The target is a YlbF family regulator from Verrucomicrobiaceae.

Target sequence: MTLLAEKSPVLEKTRELCAAIAGDARFVQLQKDVERFLEDDSARLMYQTVHERGEELHQKQHAGIKLAPSEIKEFESARDELLRNDVASAFLDAQGELEALQRTIAKYITTTLEIGRVPTEAELSDEGGCCGGGCGCSH

Starting nanobody, numbered sequentially along the chain: QVQLQESGGGLVQAGGSLRLSCAASGSYFRYYTMGWYRQAPGKQRELVAVISGGSTDYADSVKGRFTISRDNAKNTVYLQMDSLRPEDTAVYYCNAYLSFPPSIDYWGQGTQVTVSS

Structure prediction before any mutation:
Amino acid sequence: MTLLAEKSPVLEKTRELCAAIAGDARFVQLQKDVERFLEDDSARLMYQTVHERGEELHQKQHAGIKLAPSEIKEFESARDELLRNDVASAFLDAQGELEALQRTIAKYITTTLEIGRVPTEAELSDEGGCCGGGCGCSH
Amino acid sequence: QVQLQESGGGLVQAGGSLRLSCAASGSYFRYYTMGWYRQAPGKQRELVAVISGGSTDYADSVKGRFTISRDNAKNTVYLQMDSLRPEDTAVYYCNAYLSFPPSIDYWGQGTQVTVSS
């Protein structure tokens, strides 16, 4: 018998968690916001432009290359235009909320595996270790 | 333009407390990952605390003593520093970064924290 046996209590509760997420009206709305973005060519192009330029400038900055004022102004103009777009803003809000949900669930699971019991909210706040290998703290 | 201004630094006795503030200018503050870094004389800048959405993370050396928080209505991030030690003496910098989509890092000018024994 393993923790991942087909009828294990852990997998049964995991499926119940997924059902709660899928049936949540807020989650359904967030999915609609993502779908609207994926079908909006203008919003997608704005996002792609900011993503590509942001990545390039971020890499230059971390390599110690001084950014030209014109590059910064161009990027900030494109970013501001993206953030003013209602379809893009709703998408970014949706992605942020979905990431927060996923991160919260992952924190509960990771902390439980570490301490062998259900953590308190204080214990979740004290779980640290940013920038270990595989941590995304560099950006 | 995102501009960051730190305040709240100063001289404090070991065991004391300080609260640092970082006021951010510009729109869309809620999308940013905010952090506090510090740099002691002769050392490299190191991460102290970071907050992204509702998630926080801390350097091991400050866990249990420092608390990062944010107030999106005021565009401000805070670092509450308790049980201060002489080793916490450094210039503390506020940082802002938007990781999705990627952006450049923004830094404040820094605020000096000095902890006397």
């Amino acid at each position: 018998m393993t923790l991942l046996a087909e009828k294990s209590p852990v997998l049964e509760k995991t499926r119940e968690l997924c059902a709660a997420i899928a049936g949540d009206a807020r989650f359904v709305q967030l999915q609609k916001d993502v779908e609207r973005f994926l079908e909006d060519d203008s919003a997608r192009l704005m996002y792609q432009t900011v993503h590509e330029r942001g990545e390039e400038l971020h890499q230059k900055q971390h390599a110690g290359i001084k950014l030209a004022p014109s590059e910064i102004k161009e990027f900030e103009s494109a970013r501001d235009e993206l953030l003013r777009n209602d379809v893009a803003s709703a998408f970014l809000d949706a992605q942020g909320e979905l990431e927060a949900l996923q991160r919260t669930i992952a924190k509960y699971i990771t902390t439980t595996l570490e301490i062998g019991r259900v953590p308190t909210e204080a214990e979740l706040s004290d779980e640290g270790g940013c920038c270990g290998g595989g941590c995304g703290c560099s950006h | 333009q995102v501009q960051l201004q730190e305040s709240g630094g100063g001289l404090v006795q070991a065991g004391g407390s300080l609260r640092l503030s970082c006021a951010a200018s510009g729109s869309y503050f809620r999308y940013y990952t905010m952090g506090w870094y510090r740099q002691a004389p002769g050392k490299q800048r190191e991460l102290v605390a970071v907050i992204s959405g509702g998630s926080t993370d801390y350097a091991d050396s400050v866990k249990g003593r420092f608390t990062i928080s944010r107030d999106n209505a005021k565009n401000t991030v805070y670092l509450q520093m308790d049980s201060l030690r002489p080793e916490d003496t450094a210039v503390y910098y506020c940082n802002a970064y938007l990781s999705f989509p990627p952006s450049i890092d923004y830094w404040g000018q820094g605020t000096q924290v000095t902890v006397s024994s």

Nothing here is measured in a lab: every structure and every effect on binding is a computed prediction.

Problem: The first swap is G53M, in the nanobody's CDR2. The starting design has no reliable placement on the target, so the glycine's contacts are unknown. Is the G53M variant predicted to bind less well than the start?

Solution: No, it is predicted to bind better, and it becomes the best design so far. M53 rests against target D93. Adding a side chain here probably supplies surface that helps the nanobody settle into one position.

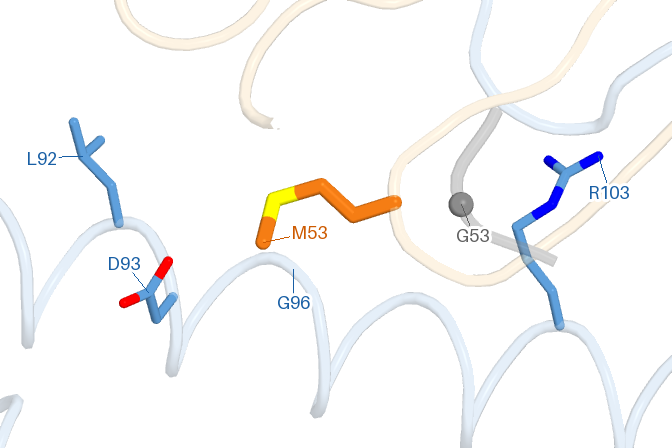
G53M near target L92, D93, G96 and R103, with the old residue in gray, the new one in orange and target residues in blue. These views use one predicted model apiece and draw its polar contacts as dashes; the text follows the consensus of the predictions, so the two can differ.

Problem: I104P changes a CDR3 isoleucine that lies against target L57 and I72. What happens to binding in this variant?

Solution: Predicted binding goes up, and the swap is kept. P104 still touches target L57 and trades I72 for L67 and F75. Elsewhere, the backbone of binder V2 gains a hydrogen bond to target E76 and binder P102 meets target G54, while binder Y106 loses its hydrogen bond to target R79. Proline restricts the backbone, and may hold the loop in a shape that suits this hydrophobic patch.

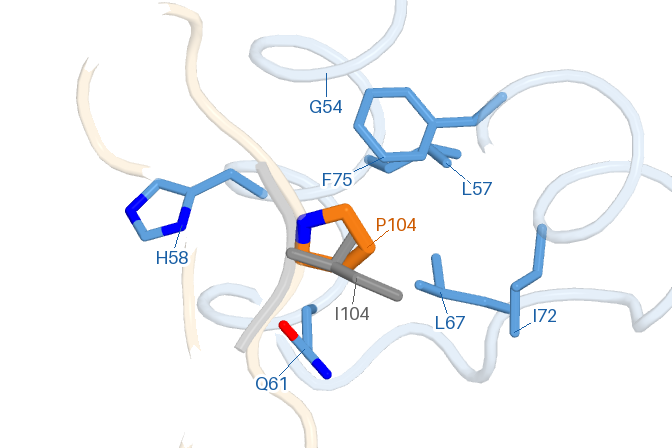
I104P among target L57, L67, I72 and F75.

Problem: In CDR3, D105 hydrogen-bonds to target H62 and, through its backbone, to target Q61. How does predicted affinity change with D105N?

Solution: It holds about steady, and the swap is not kept. N105 retains the backbone bond to Q61 but loses the bond to H62, suggesting that neither that bond nor the negative charge contributes much.

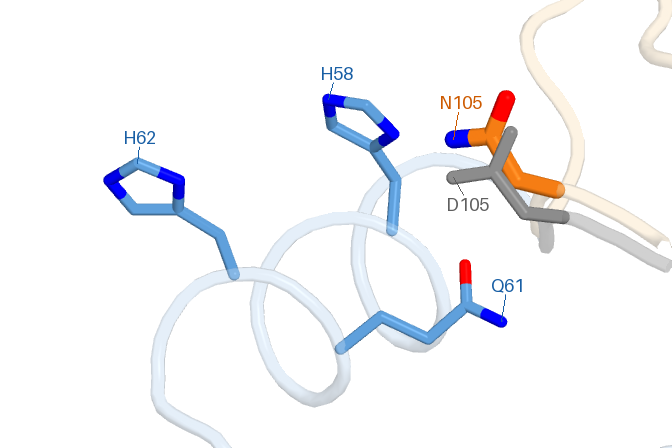
D105N beside target H58, Q61 and H62.

Problem: L98, also in CDR3, leans on target R79. Does L98M do anything to binding at all?

Solution: Yes, it strengthens predicted binding and is carried forward. M98 touches the same arginine. Binder D57 now reaches target C130 and binder P101 reaches target L92, while binder P104 leaves target L67. The flexible, unbranched methionine may fit better along the arginine's hydrocarbon stem, though its own contacts do not explain the gain.

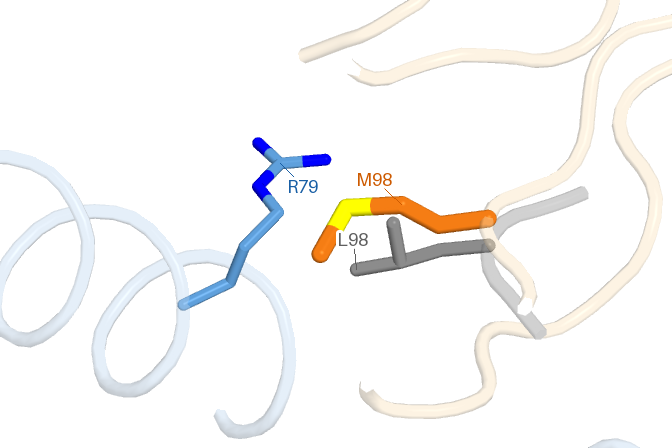
L98M next to target R79.

Problem: Binder P104 now sits against target L57 and F75. Should we expect P104S to leave binding intact, or change it?

Solution: Expect a large change for the worse, so proline stays. The serine design cannot be placed on the target with confidence, leaving no contacts to read. Serine is small and polar, and probably gives up both the hydrophobic contact and the backbone restraint that proline offers.

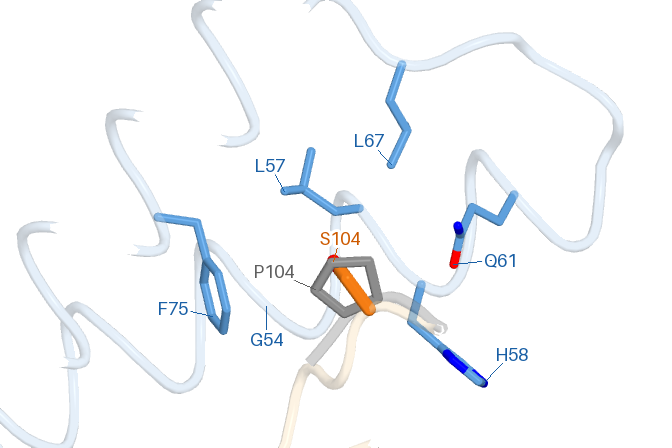
P104S, laid onto the earlier design's pose, near target L57, L67 and F75.

Problem: In CDR1, Y32 forms a hydrogen bond with target R79. Is binding lost with Y32F, which removes the hydroxyl?

Solution: No, predicted binding is roughly preserved, and the best design so far stays as it is. F32 only grazes R79, while binder P104 regains target L67. The hydrogen bond appears dispensable in this design, or its loss is offset.

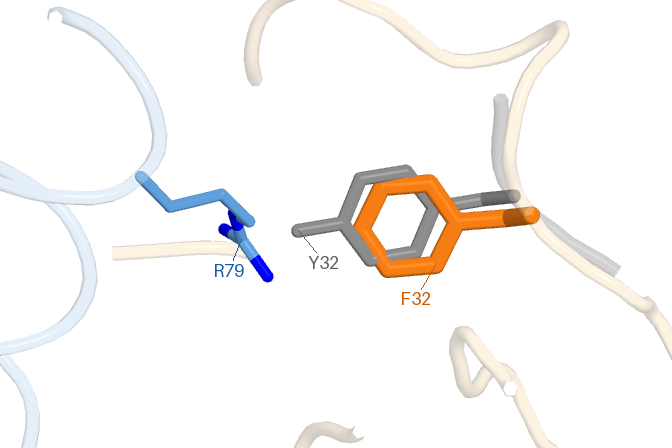
Y32F alongside target R79.

Problem: P101, in CDR3, contacts target Y47, V50, H51, L82 and L92. What happens to binding in the P101L variant?

Solution: It is predicted to go up, and P101L joins G53M, I104P and L98M. L101 keeps only target Y47, V50 and H51, but new contacts form elsewhere: binder Y32 with target R79, binder S55 with target R103, and binder K63 with target G129. Leucine preserves the hydrophobic character while freeing the backbone, which may let the rest of the nanobody seat better.

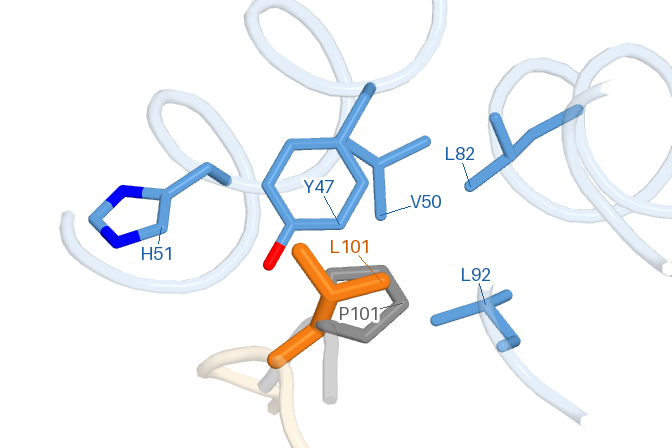
P101L among target Y47, V50, H51, L82 and L92.

Problem: The binder's G54, in CDR2, only brushes target A100. What change in predicted affinity results from G54L?

Solution: Predicted affinity falls, and the glycine stays. L54 makes fuller contact with A100, so the contacts do not account for the decline. The loop may need a backbone shape that glycine adopts more easily.

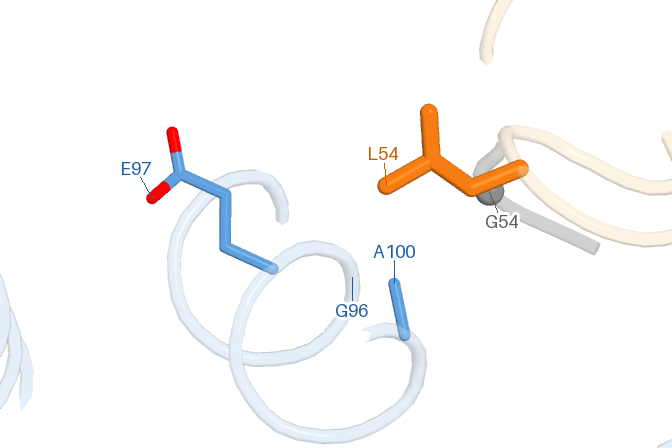
G54L near target G96, E97 and A100.

Problem: In CDR1, Y28 lies across target D80 and L83. Does Y28L have any effect on binding?

Solution: Yes, it greatly weakens predicted binding and is dropped. L28 touches the same two residues, but the nanobody shifts. Binder Y32, K63 and M98 lose their packing against target R79, G129 and F75, respectively, although other contacts appear, including binder M53 with target G96. The broad aromatic ring may brace the nanobody in a way that leucine cannot.

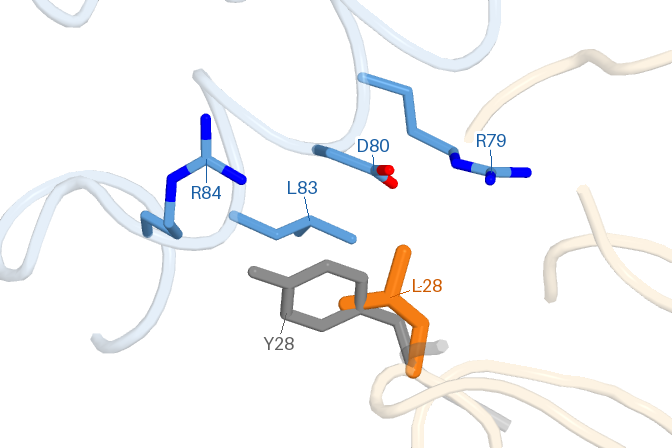
Y28L beside target R79, D80, L83 and R84.

Problem: S103, in CDR3, touches target F75. Should we expect S103M to change binding or leave it intact?

Solution: Expect it to change greatly for the worse, so the swap is discarded. M103 still meets F75 and adds a backbone hydrogen bond to target H58. Binder L101 gains target R79 and L82, but binder Y32 no longer packs against R79, nor binder M98 against F75. The longer side chain may disturb how its neighbors fit around these two target residues.

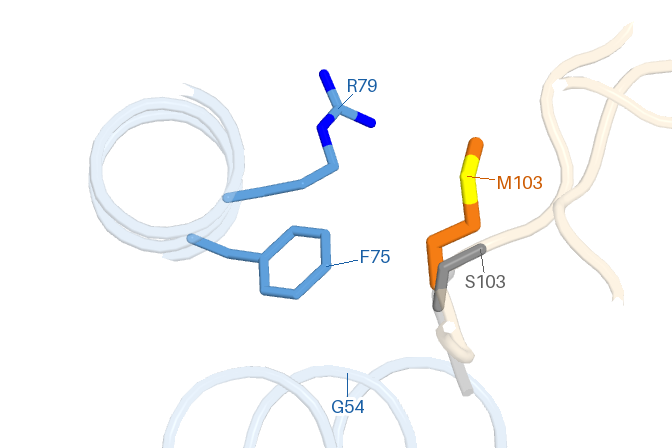
S103M near target G54, F75 and R79.

Problem: S103W replaces the same serine, which rests on target F75, with tryptophan. Is binding lost?

Solution: Yes, predicted binding declines, and serine stays. W103 spreads over target G54, L57, H58, L67, I72 and F75 and hydrogen-bonds to Q61. The nanobody moves, however, losing the packing of binder Q1 on target I72 and of binder Y32 on target R79, along with binder V2's backbone bond to target E76. Making room for the ring seems to cost more than its contacts return.

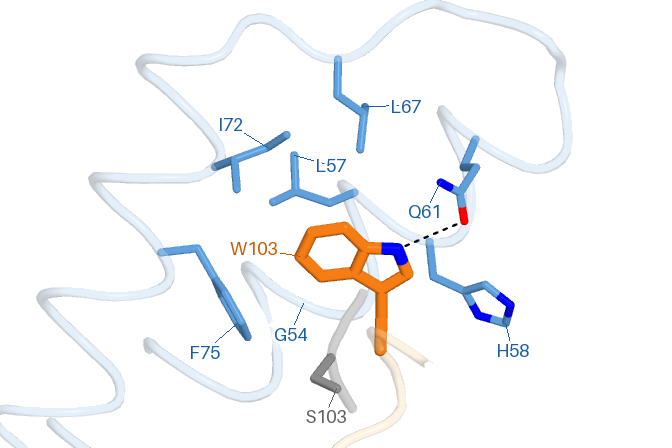
S103W among target L57, H58, Q61, L67, I72 and F75.

Problem: D105N returns, now in a design carrying M98 and L101, where binder D105 makes only its backbone hydrogen bond to target Q61. Does this variant bind less well than the best design so far?

Solution: No, it is predicted to bind about as well, and D105 is retained. N105 makes the same bond to Q61. A contact made through the backbone plausibly works with either of these similarly shaped side chains.

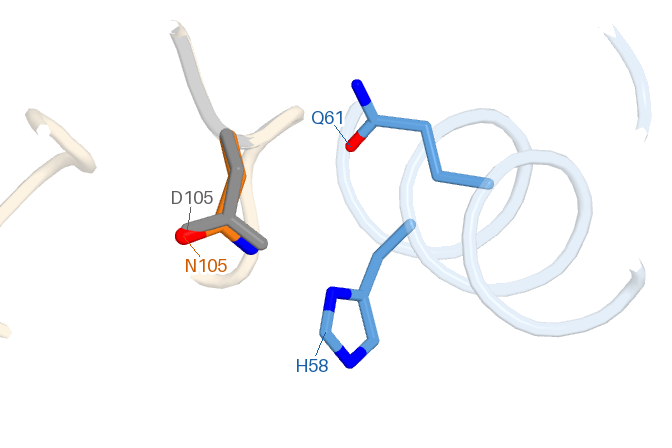
D105N next to target H58 and Q61.

Problem: In CDR3, F100 lies along target Q95, G96 and E99, and its backbone hydrogen-bonds to target Y47. What happens to binding with F100E?

Solution: Predicted binding more or less stays put, and the swap is not adopted. E100 touches target L92 and Q95, with its negative charge close to that of target E99. Binder L101 gains target L92, and binder K63 loses target G129. The new packing may offset any repulsion, and the aromatic ring appears not to be essential.

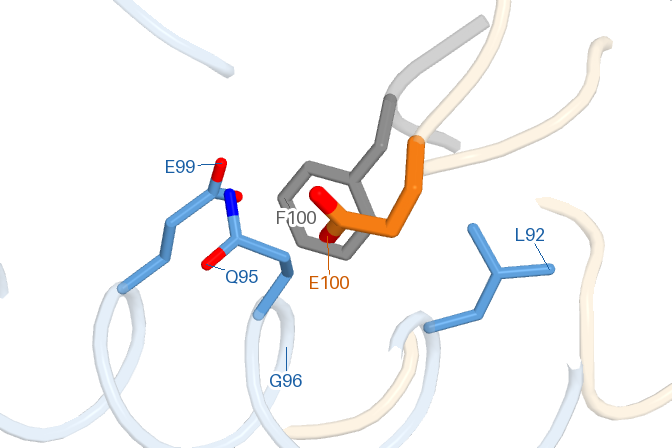
F100E beside target L92, Q95, G96 and E99.

Problem: S103Y puts a tyrosine in place of the CDR3 serine that contacts target F75. How does predicted affinity respond?

Solution: It falls sharply, and serine again stays. Y103 reaches target G54, L57, H58, Q61, L67 and F75, but the nanobody shifts, and binder Q1, V2 and Y32 lose the same contacts as with tryptophan. All three larger residues fare worse than serine, though not in order of size, which suggests that added bulk here disrupts the surrounding fit.

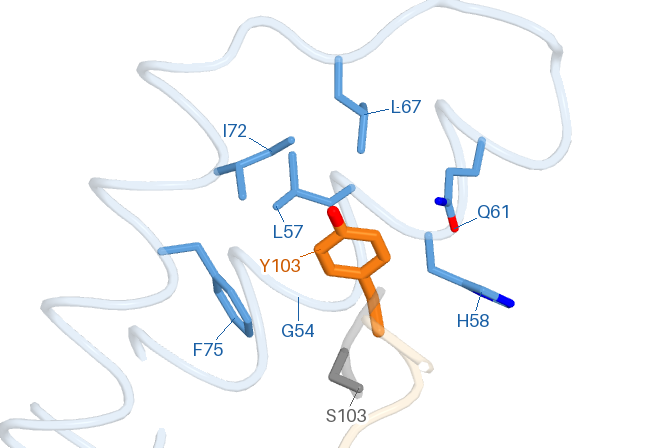
S103Y among target G54, L57, H58, Q61, L67 and F75.

Problem: Binder M98 rests against target F75 and R79. Does M98S do anything to binding?

Solution: Yes, it weakens predicted binding severely, so methionine stays. S98 has no stable contact with the target. The nanobody repositions: binder Q1 loses target I72 and E76, while new contacts include a hydrogen bond from binder S52 to target R103. Leucine and methionine both reach R79 from position 98, and serine is probably too short and polar to fill that space.

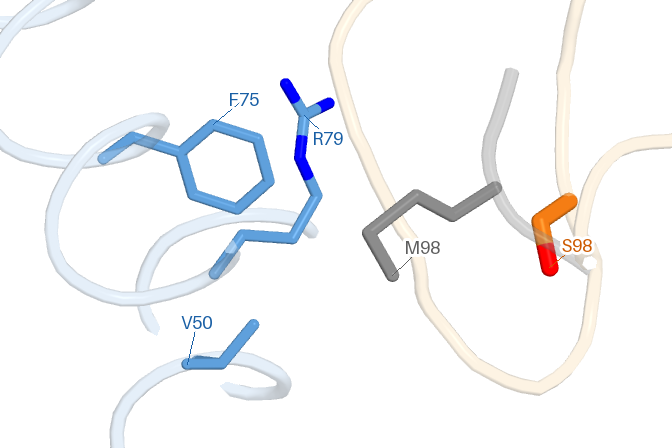
M98S near target V50, F75 and R79.

The best design overall carries G53M, L98M, P101L and I104P. It has a confidently modelled interface and is predicted to bind far better than the start.

Final sequence: QVQLQESGGGLVQAGGSLRLSCAASGSYFRYYTMGWYRQAPGKQRELVAVISMGSTDYADSVKGRFTISRDNAKNTVYLQMDSLRPEDTAVYYCNAYMSFLPSPDYWGQGTQVTVSS

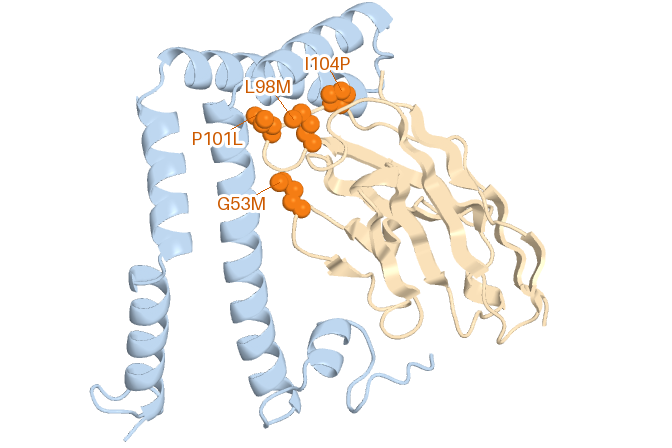
The whole final complex, with the target in pale blue, the binder in pale orange and the side chains that differ from the start as orange spheres.

The predictions favor a binder that lays a largely hydrophobic CDR3 across the target's helices. They prefer a long, flexible methionine at 98 against target F75 and R79, leucine at 101 against target Y47, V50 and H51, a small serine at 103 beside target F75, and proline at 104 against target L57 and F75. In CDR1 they favor tyrosine at 28, over target D80 and L83. In CDR2 they favor glycine at 54 and methionine at 53, although M53 has no steady contact in the final model.

Polar contacts surround this core. Binder R30 and Y31 engage target D93, binder S55 bonds to target R103, and binder Q1, V2 and Y106 bond to target E76, though no swap tests these positions. Binder positions 32, 100 and 105 tolerate the replacements tried, with little predicted change.

The predictions argue against serine at 98 or 104, leucine at 28 or 54, and bulky residues at 103, where extra local contacts come with the loss of others across the interface.